Mutating a minibinder against a halobacterial OB-fold protein

The target was an OB-fold domain-containing protein from Halobacteria.

Target sequence: MSRFPATRCANCGTVYGHRVSVCRECHADEMESHPISGRGTVYATTTIRVPSAKFEGDAPYEVCIVDVGTDEPVRVTARLTDREDPEPGDEVRFVERQNGTIYFEIHG

Starting binder sequence: SSRSRAVQELAQALVQMAELIDEAQTEENPEELKSELEELEQIYQELERQGDPSTESLKEVFEDQYQELRQLIKRMRG

In silico complex, binder last:
């Protein structure tokens, strides 16, 4: 089971899903590893048909906004490893982070 | 597509942003990153002008990532 590698501000406790170096709330630069549950829920979906140069061979592909975690979820942009038609409310689980991109798969 | 064009454009920008942030971890030359960040900001500002409510939750993610990339680029210069 893969935990999602969130980041937490050591000064104020704000949790971020994407990598941040400086806390947006308190402006401290003391960020620490904060693994959380890799379970998430799809908040929104879209299909990328005209990708950026680095993803030219992948189109079309699905992009999701995922709320990750069970208690205080963090919102991230992610791709799906499976090509099913995701809908808001679908349950997903974290797979990996590769080349800056966060990957989930549909659970169920 | 089952999503508005504004959501598609912002999601594309977010995917590109995530990749740029990853590149910024190992890149020592900020000029290309700065140029790409300026392009992403222009896309975001146009989406703000359009005011499509379907993009609101994505805007928070964009703002977080925009500030992170900006900070990383500033660190490269100093």
């Amino acid at each position: 089971m893969s935990r999602f590698p969130a980041t937490r501000c050591a000064n104020c406790g704000t949790v971020y899903g994407h990598r941040v170096s400086v806390c947006r709330e308190c402006h401290a630069d003391e960020m620490e590893s904060h693994p959380i549950s890799g379970r998430g829920t799809v908040y929104a979906t879209t299909t990328i048909r005209v990708p950026s140069a680095k993803f030219e061979g992948d189109a079309p592909y699905e992009v999701c906004i995922v709320d990750v975690g069970t208690d205080e979820p963090v919102r991230v942009t992610a791709r799906l490893t499976d090509r099913e038609d995701p809908e808001p409310g679908d349950e997903v689980r974290f797979v990996e982070r590769q080349n800056g991109t966060i990957y989930f798969e549909i659970h169920g | 597509s089952s999503r508005s064009r504004a959501v598609q454009e912002l999601a594309q920008a977010l995917v590109q942003m995530a990749e740029l942030i990853d590149e910024a971890q190992t890149e020592e030359n900020p000029e290309e990153l700065k140029s790409e960040l300026e392009e992403l900001e222009q896309i975001y500002q146009e989406l703000e002008r359009q005011g499509d409510p379907s993009t609101e939750s994505l805007k928070e993610v964009f703002e977080d990532q925009y500030q992170e990339l900006r900070q990383l680029i500033k660190r490269m210069r100093g």

All structures and binding effects here were computed, not measured, and may be mistaken.

The first step, R3S/Q65E, left predicted binding about level with the starting design, which remained the reference, meaning the best design so far. Binder loop residue R3 had only grazed the target, and serine made no lasting contact. In helix 3, E65 rested against target H18 as the glutamine had. Elsewhere, binder D22 gained a salt bridge to target R19, while binder V61 lost its packing against target R75.

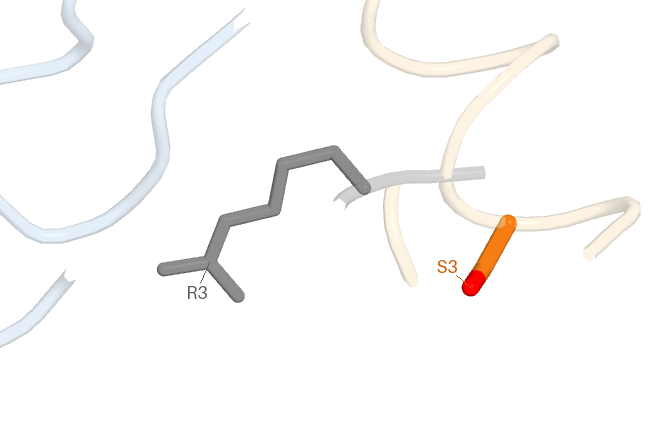
R3S is shown with the old binder laid onto the new pose, the old side chain gray and the new one orange; target residues, blue in close-ups, are too distant to appear here. Here and below, any dashes link polar atoms that lie close in one sampled model; the text follows the consensus of the predictions, so the two can differ.

A18E/E63Q also made little difference to the prediction and was not kept. Binder position 18 in helix 1 only brushed the target before and after, and Q63 just reached target R24. The binder shifted its pose, gaining contacts that included a salt bridge from its E36 to target K54, without a net benefit.

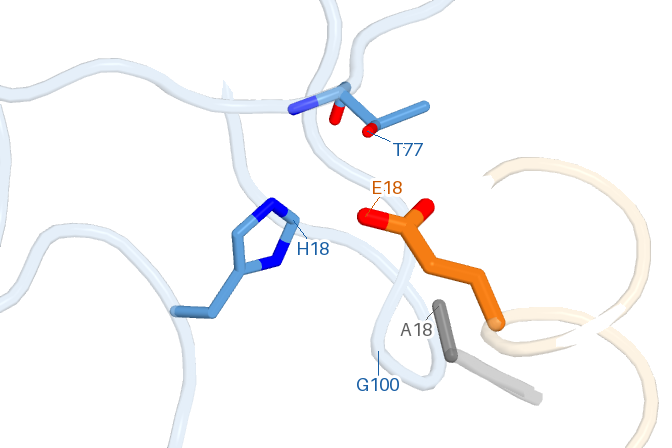
A18E is shown with target H18, T77 and G100.

D64R came out behind in the prediction and was dropped. The aspartate in binder helix 3 had lain against target R24 and formed a salt bridge with it. Arginine would replace that attraction with a pairing of positive charges, but the modelled pose was too uncertain to confirm this explanation.

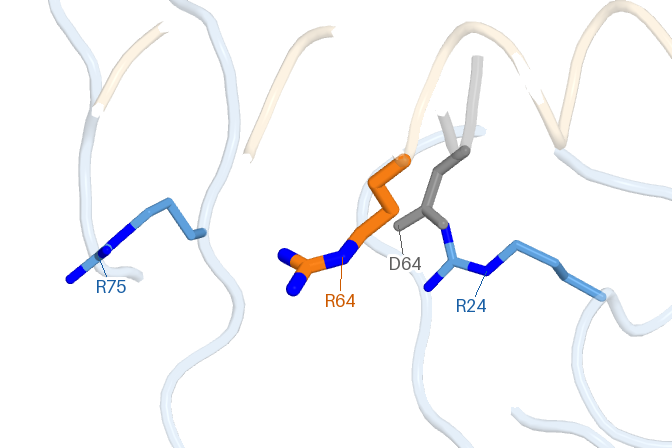
D64R is shown with target R24 and R75.

With S1W, predicted binding was essentially unchanged, and the reference stayed. The serine at the binder's N-terminus had skimmed target R49, whereas tryptophan lay against target A44. Binder Q25 meanwhile lost its contact with target R19.

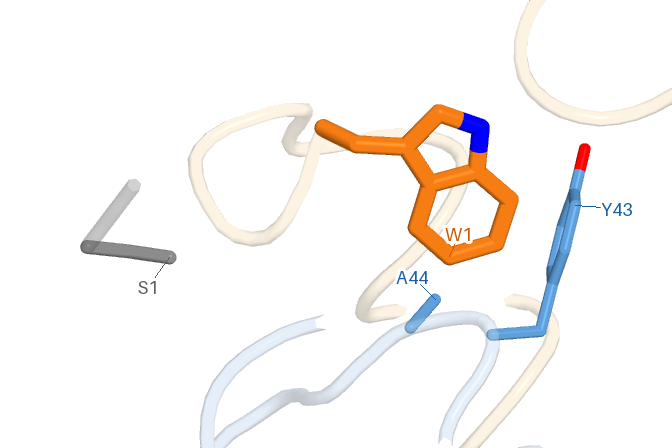
S1W appears beside target Y43 and A44, with the old binder laid onto the new pose.

E68M was predicted to boost binding greatly and became the reference. The glutamate in binder helix 3 had touched target V20 and S21 and hydrogen-bonded to S21. Methionine gave up those bonds and settled against target Y16 and V20. Burying a carboxylate costs it favorable interactions with water, so an uncharged side chain probably suited this partly nonpolar patch better. Binder helix 1 also gained contacts, with Q8, A11 and Q12 reaching the target's R49 backbone, T46 and P51, respectively.

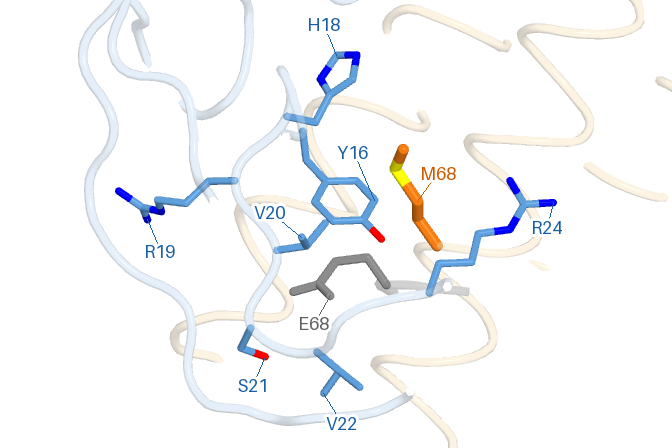
E68M is shown among target residues including Y16, V20, S21 and R24.

Predicted binding was stronger again with Q12E, which was carried forward. The glutamine in binder helix 1 had sat against target I48, P51 and S52, hydrogen-bonding to the S52 backbone and to Y61. Glutamate kept all of this, added a bond to the target's S52 side chain and packed against its F55 and Y61. A carboxylate accepts hydrogen bonds through both oxygens, which may have suited this cluster of donors. The gain came although binder E19 lost its packing against target F55.

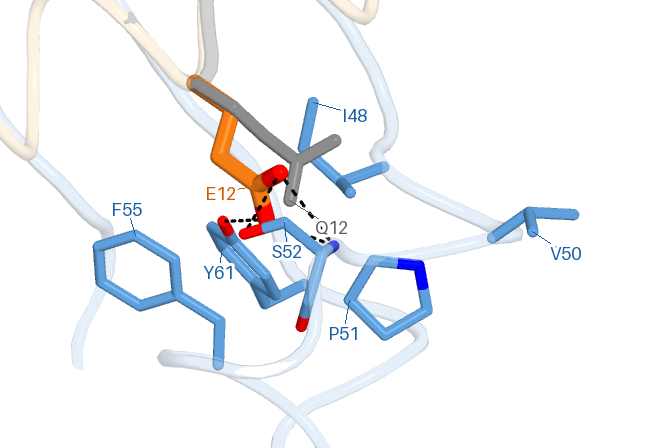
Q12E is shown with target I48, V50, P51, S52, F55 and Y61.

The next step, R75K, roughly tied with the reference and was set aside. Both side chains reached from binder helix 3 to target V22. Arginine hydrogen-bonded to the backbone of target H27, whereas lysine formed a salt bridge with target D29, apparently an even trade.

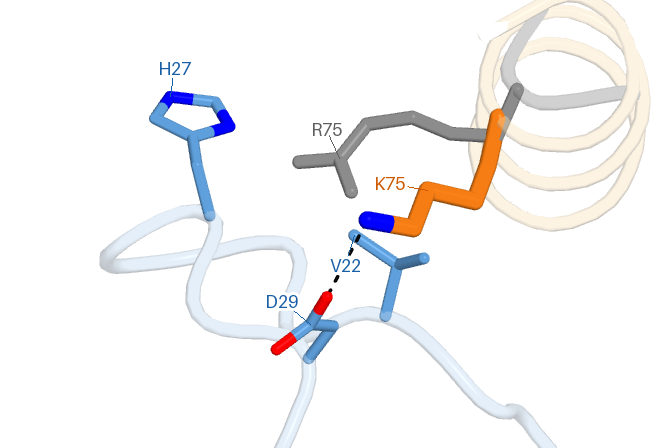
Binder mutation R75K is shown with target V22, H27 and D29.

D52S/D64R was inferior by the score and was discarded. Binder loop position 52 made no stable target contact in either form. At binder position 64, the salt bridge gave way to a positive charge near target R24, and binder D22 also lost a hydrogen bond to the target's G100 backbone. Repulsion plausibly contributed in this design, though an indirect effect of D52S could not be excluded.

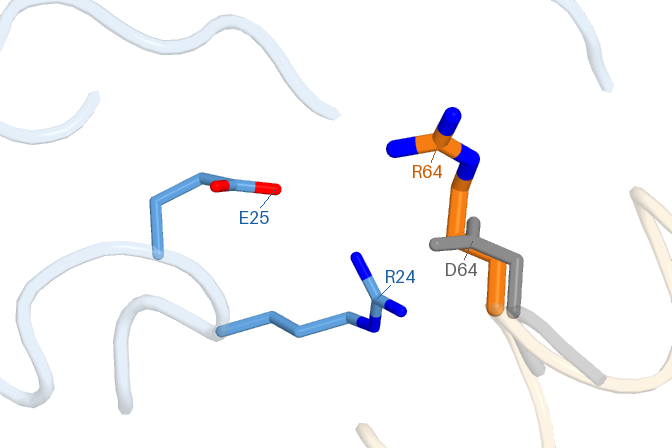
D64R is shown with target R24 and E25.

S2P had no appreciable effect on predicted binding and was not retained. The serine in the binder's terminal loop had made only glancing contact with target T45 and T46, so little seemed to be lost when proline made no steady contact.

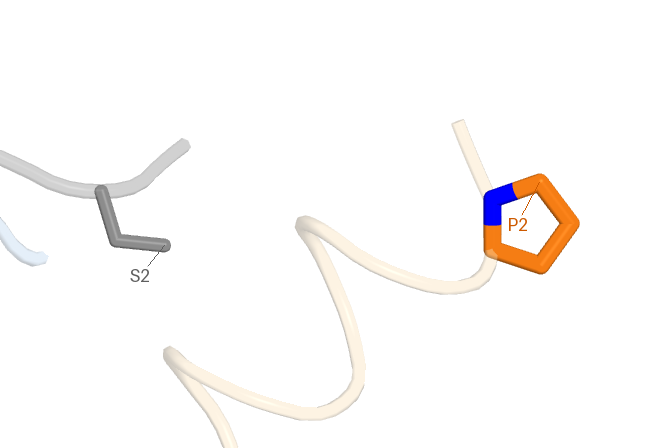
S2P is shown with the old binder laid onto the new pose and no target residue near enough to draw.

V7Q/Q65K was predicted to diminish binding, so the reference stood. Binder Q7 kept valine's contact with target T46 and added a hydrogen bond. Binder K65 still lay against target H18, but exchanged glutamine's hydrogen bonds to target H18 and T77 for one to the target's R75 backbone. Bonds from binder Q25 to target S21 and from binder R75 to target H27 also vanished. The disturbed polar network may explain the decline, but neither mutation was tested alone.

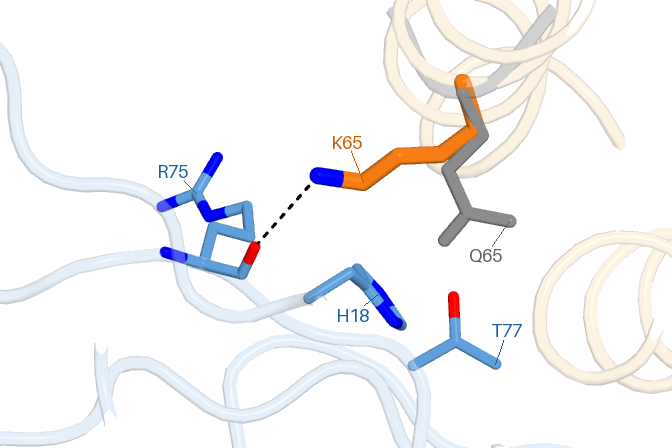
Q65K is shown with target H18, R75 and T77.

S57P/M68T came out ahead in the prediction and became the reference. Binder S57 had hardly reached target Y43, while proline nestled against it. Proline rings pack well on aromatic side chains and are often tolerated near the start of a helix. Binder T68 traded methionine's packing against target Y16 and V20 for a hydrogen bond to target R24, leaving the position uncharged. Binder E60 gained a salt bridge to target R75, and binder I21 and Q71 met target H18 and R24, respectively, although some hydrogen bonds elsewhere were lost. The credit could not be divided between the mutations.

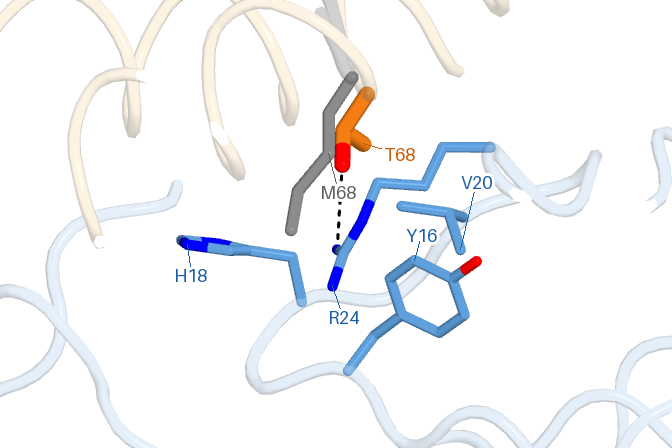
M68T is shown with target Y16, H18, V20 and R24.

The prediction scarcely moved with E19M/Q25E, and neither mutation was kept. Binder E19 had formed a salt bridge with target K54 and a hydrogen bond with target T101, whereas methionine leaned on target F55. At binder position 25, glutamate lost the bond to the target's R19 backbone but engaged its V20 and S21 more closely. These exchanges may have cancelled out.

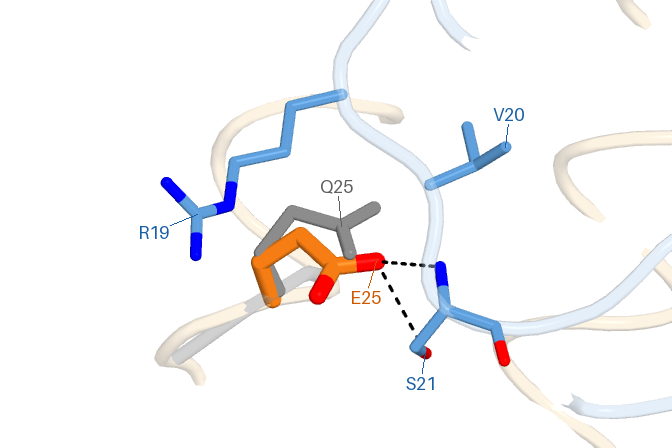
Q25E is shown with target R19, V20 and S21.

A18N was on a par with the reference by the score and was left behind. Where the binder's alanine had made little contact, asparagine hydrogen-bonded to target H18 and the target's T77 backbone. Those bonds may only have repaid the cost of taking an amide out of water. Binder D64 also came near the like-charged target E25.

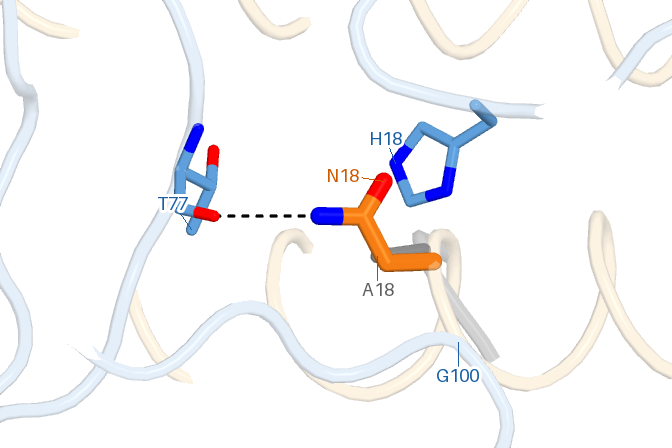
A18N is shown with target H18, T77 and G100.

With L14A/E19G, predicted binding was far weaker, and the pair was rejected. Binder A14 still touched target T77, but with a much smaller side chain than leucine. Binder G19 lost glutamate's links to target K54 and T101. Along the same helix, binder Q8, A11 and E12 lost interactions with target R49, T46 and S52, respectively. Reduced packing and glycine's tendency to destabilize helices may have loosened helix 1, though the share of each mutation was unknown.

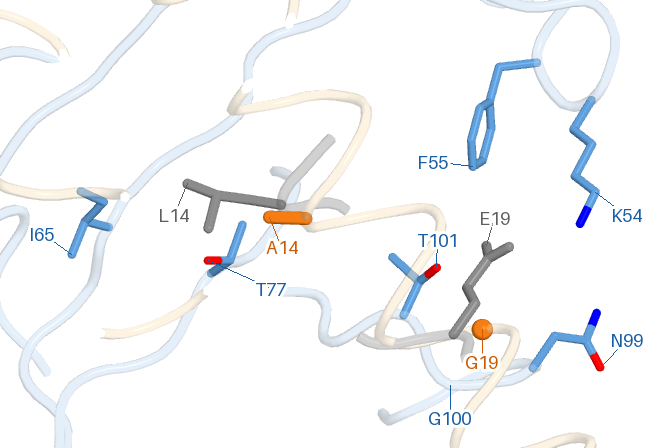
L14A/E19G is shown among target residues including K54, F55, T77 and T101.

D64R, tried on the reference that now carried P57 and T68, left predicted binding about the same and was not adopted. The salt bridge to target R24 was lost, but the binder's arginine packed against R24 despite their like charges. Binder T68 and Q71 also engaged target R24 in this reference, which may have made the bridge more dispensable than before.

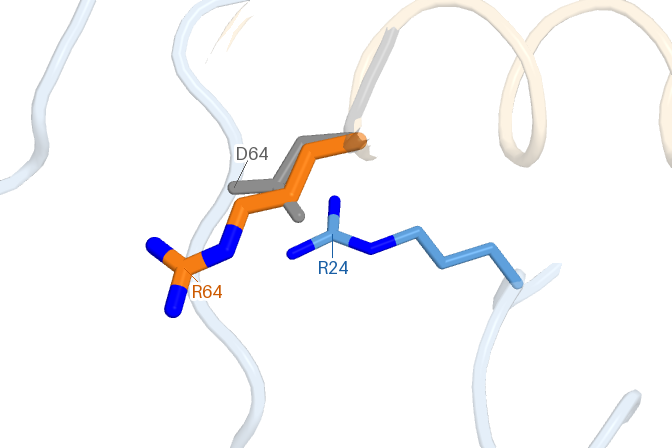
D64R is shown beside target R24.

Q25N neither boosted nor diminished predicted binding noticeably, and the reference held. The binder's glutamine had hydrogen-bonded to the backbones of target R19 and S21. The shorter asparagine kept only the R19 bond, suggesting that the other mattered little.

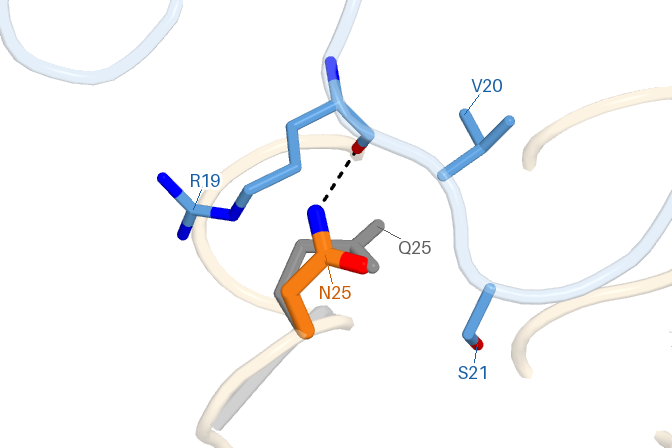
Q25N is shown with target R19, V20 and S21.

The best design overall carried Q12E/S57P/E68T relative to the start. Its predicted binding was far stronger than the starting design's, and its interface was modelled with confidence.

Final binder sequence: SSRSRAVQELAEALVQMAELIDEAQTEENPEELKSELEELEQIYQELERQGDPSTEPLKEVFEDQYQTLRQLIKRMRG

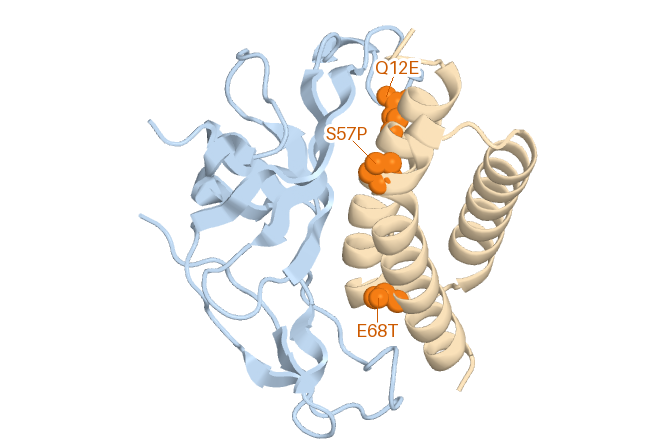
The whole final complex is shown with the target pale blue, the binder pale orange and the side chains that differ from the start as orange spheres.

The predictions favored a binder that met this target with helices 1 and 3. On helix 1, they favored glutamate at position 12, accepting hydrogen bonds from target S52 and Y61. Nonpolar binder residues V7, A11, L14 and V15 covered the target surface around T46, F55, V63 and T77. Binder position 19 accommodated glutamate or, in a paired mutation, methionine.

On helix 3, the predictions favored an uncharged residue at position 68: methionine over glutamate, and then threonine together with a proline at 57 against target Y43. Binder L58 and V61 supplied nonpolar packing against target I65, while binder Q65 bonded to target T77. Acidic binder residues E60 and D64 faced target R75 and R24, and aspartate was the safer choice at 64, since arginine was at best neutral.

The changes to avoid, by these predictions, were trimming binder positions 14 and 19 together and the pair V7Q/Q65K. Mutations at the binder's N-terminus, larger polar residues at its position 18 and conservative swaps at its positions 25 and 75 offered no predicted gain.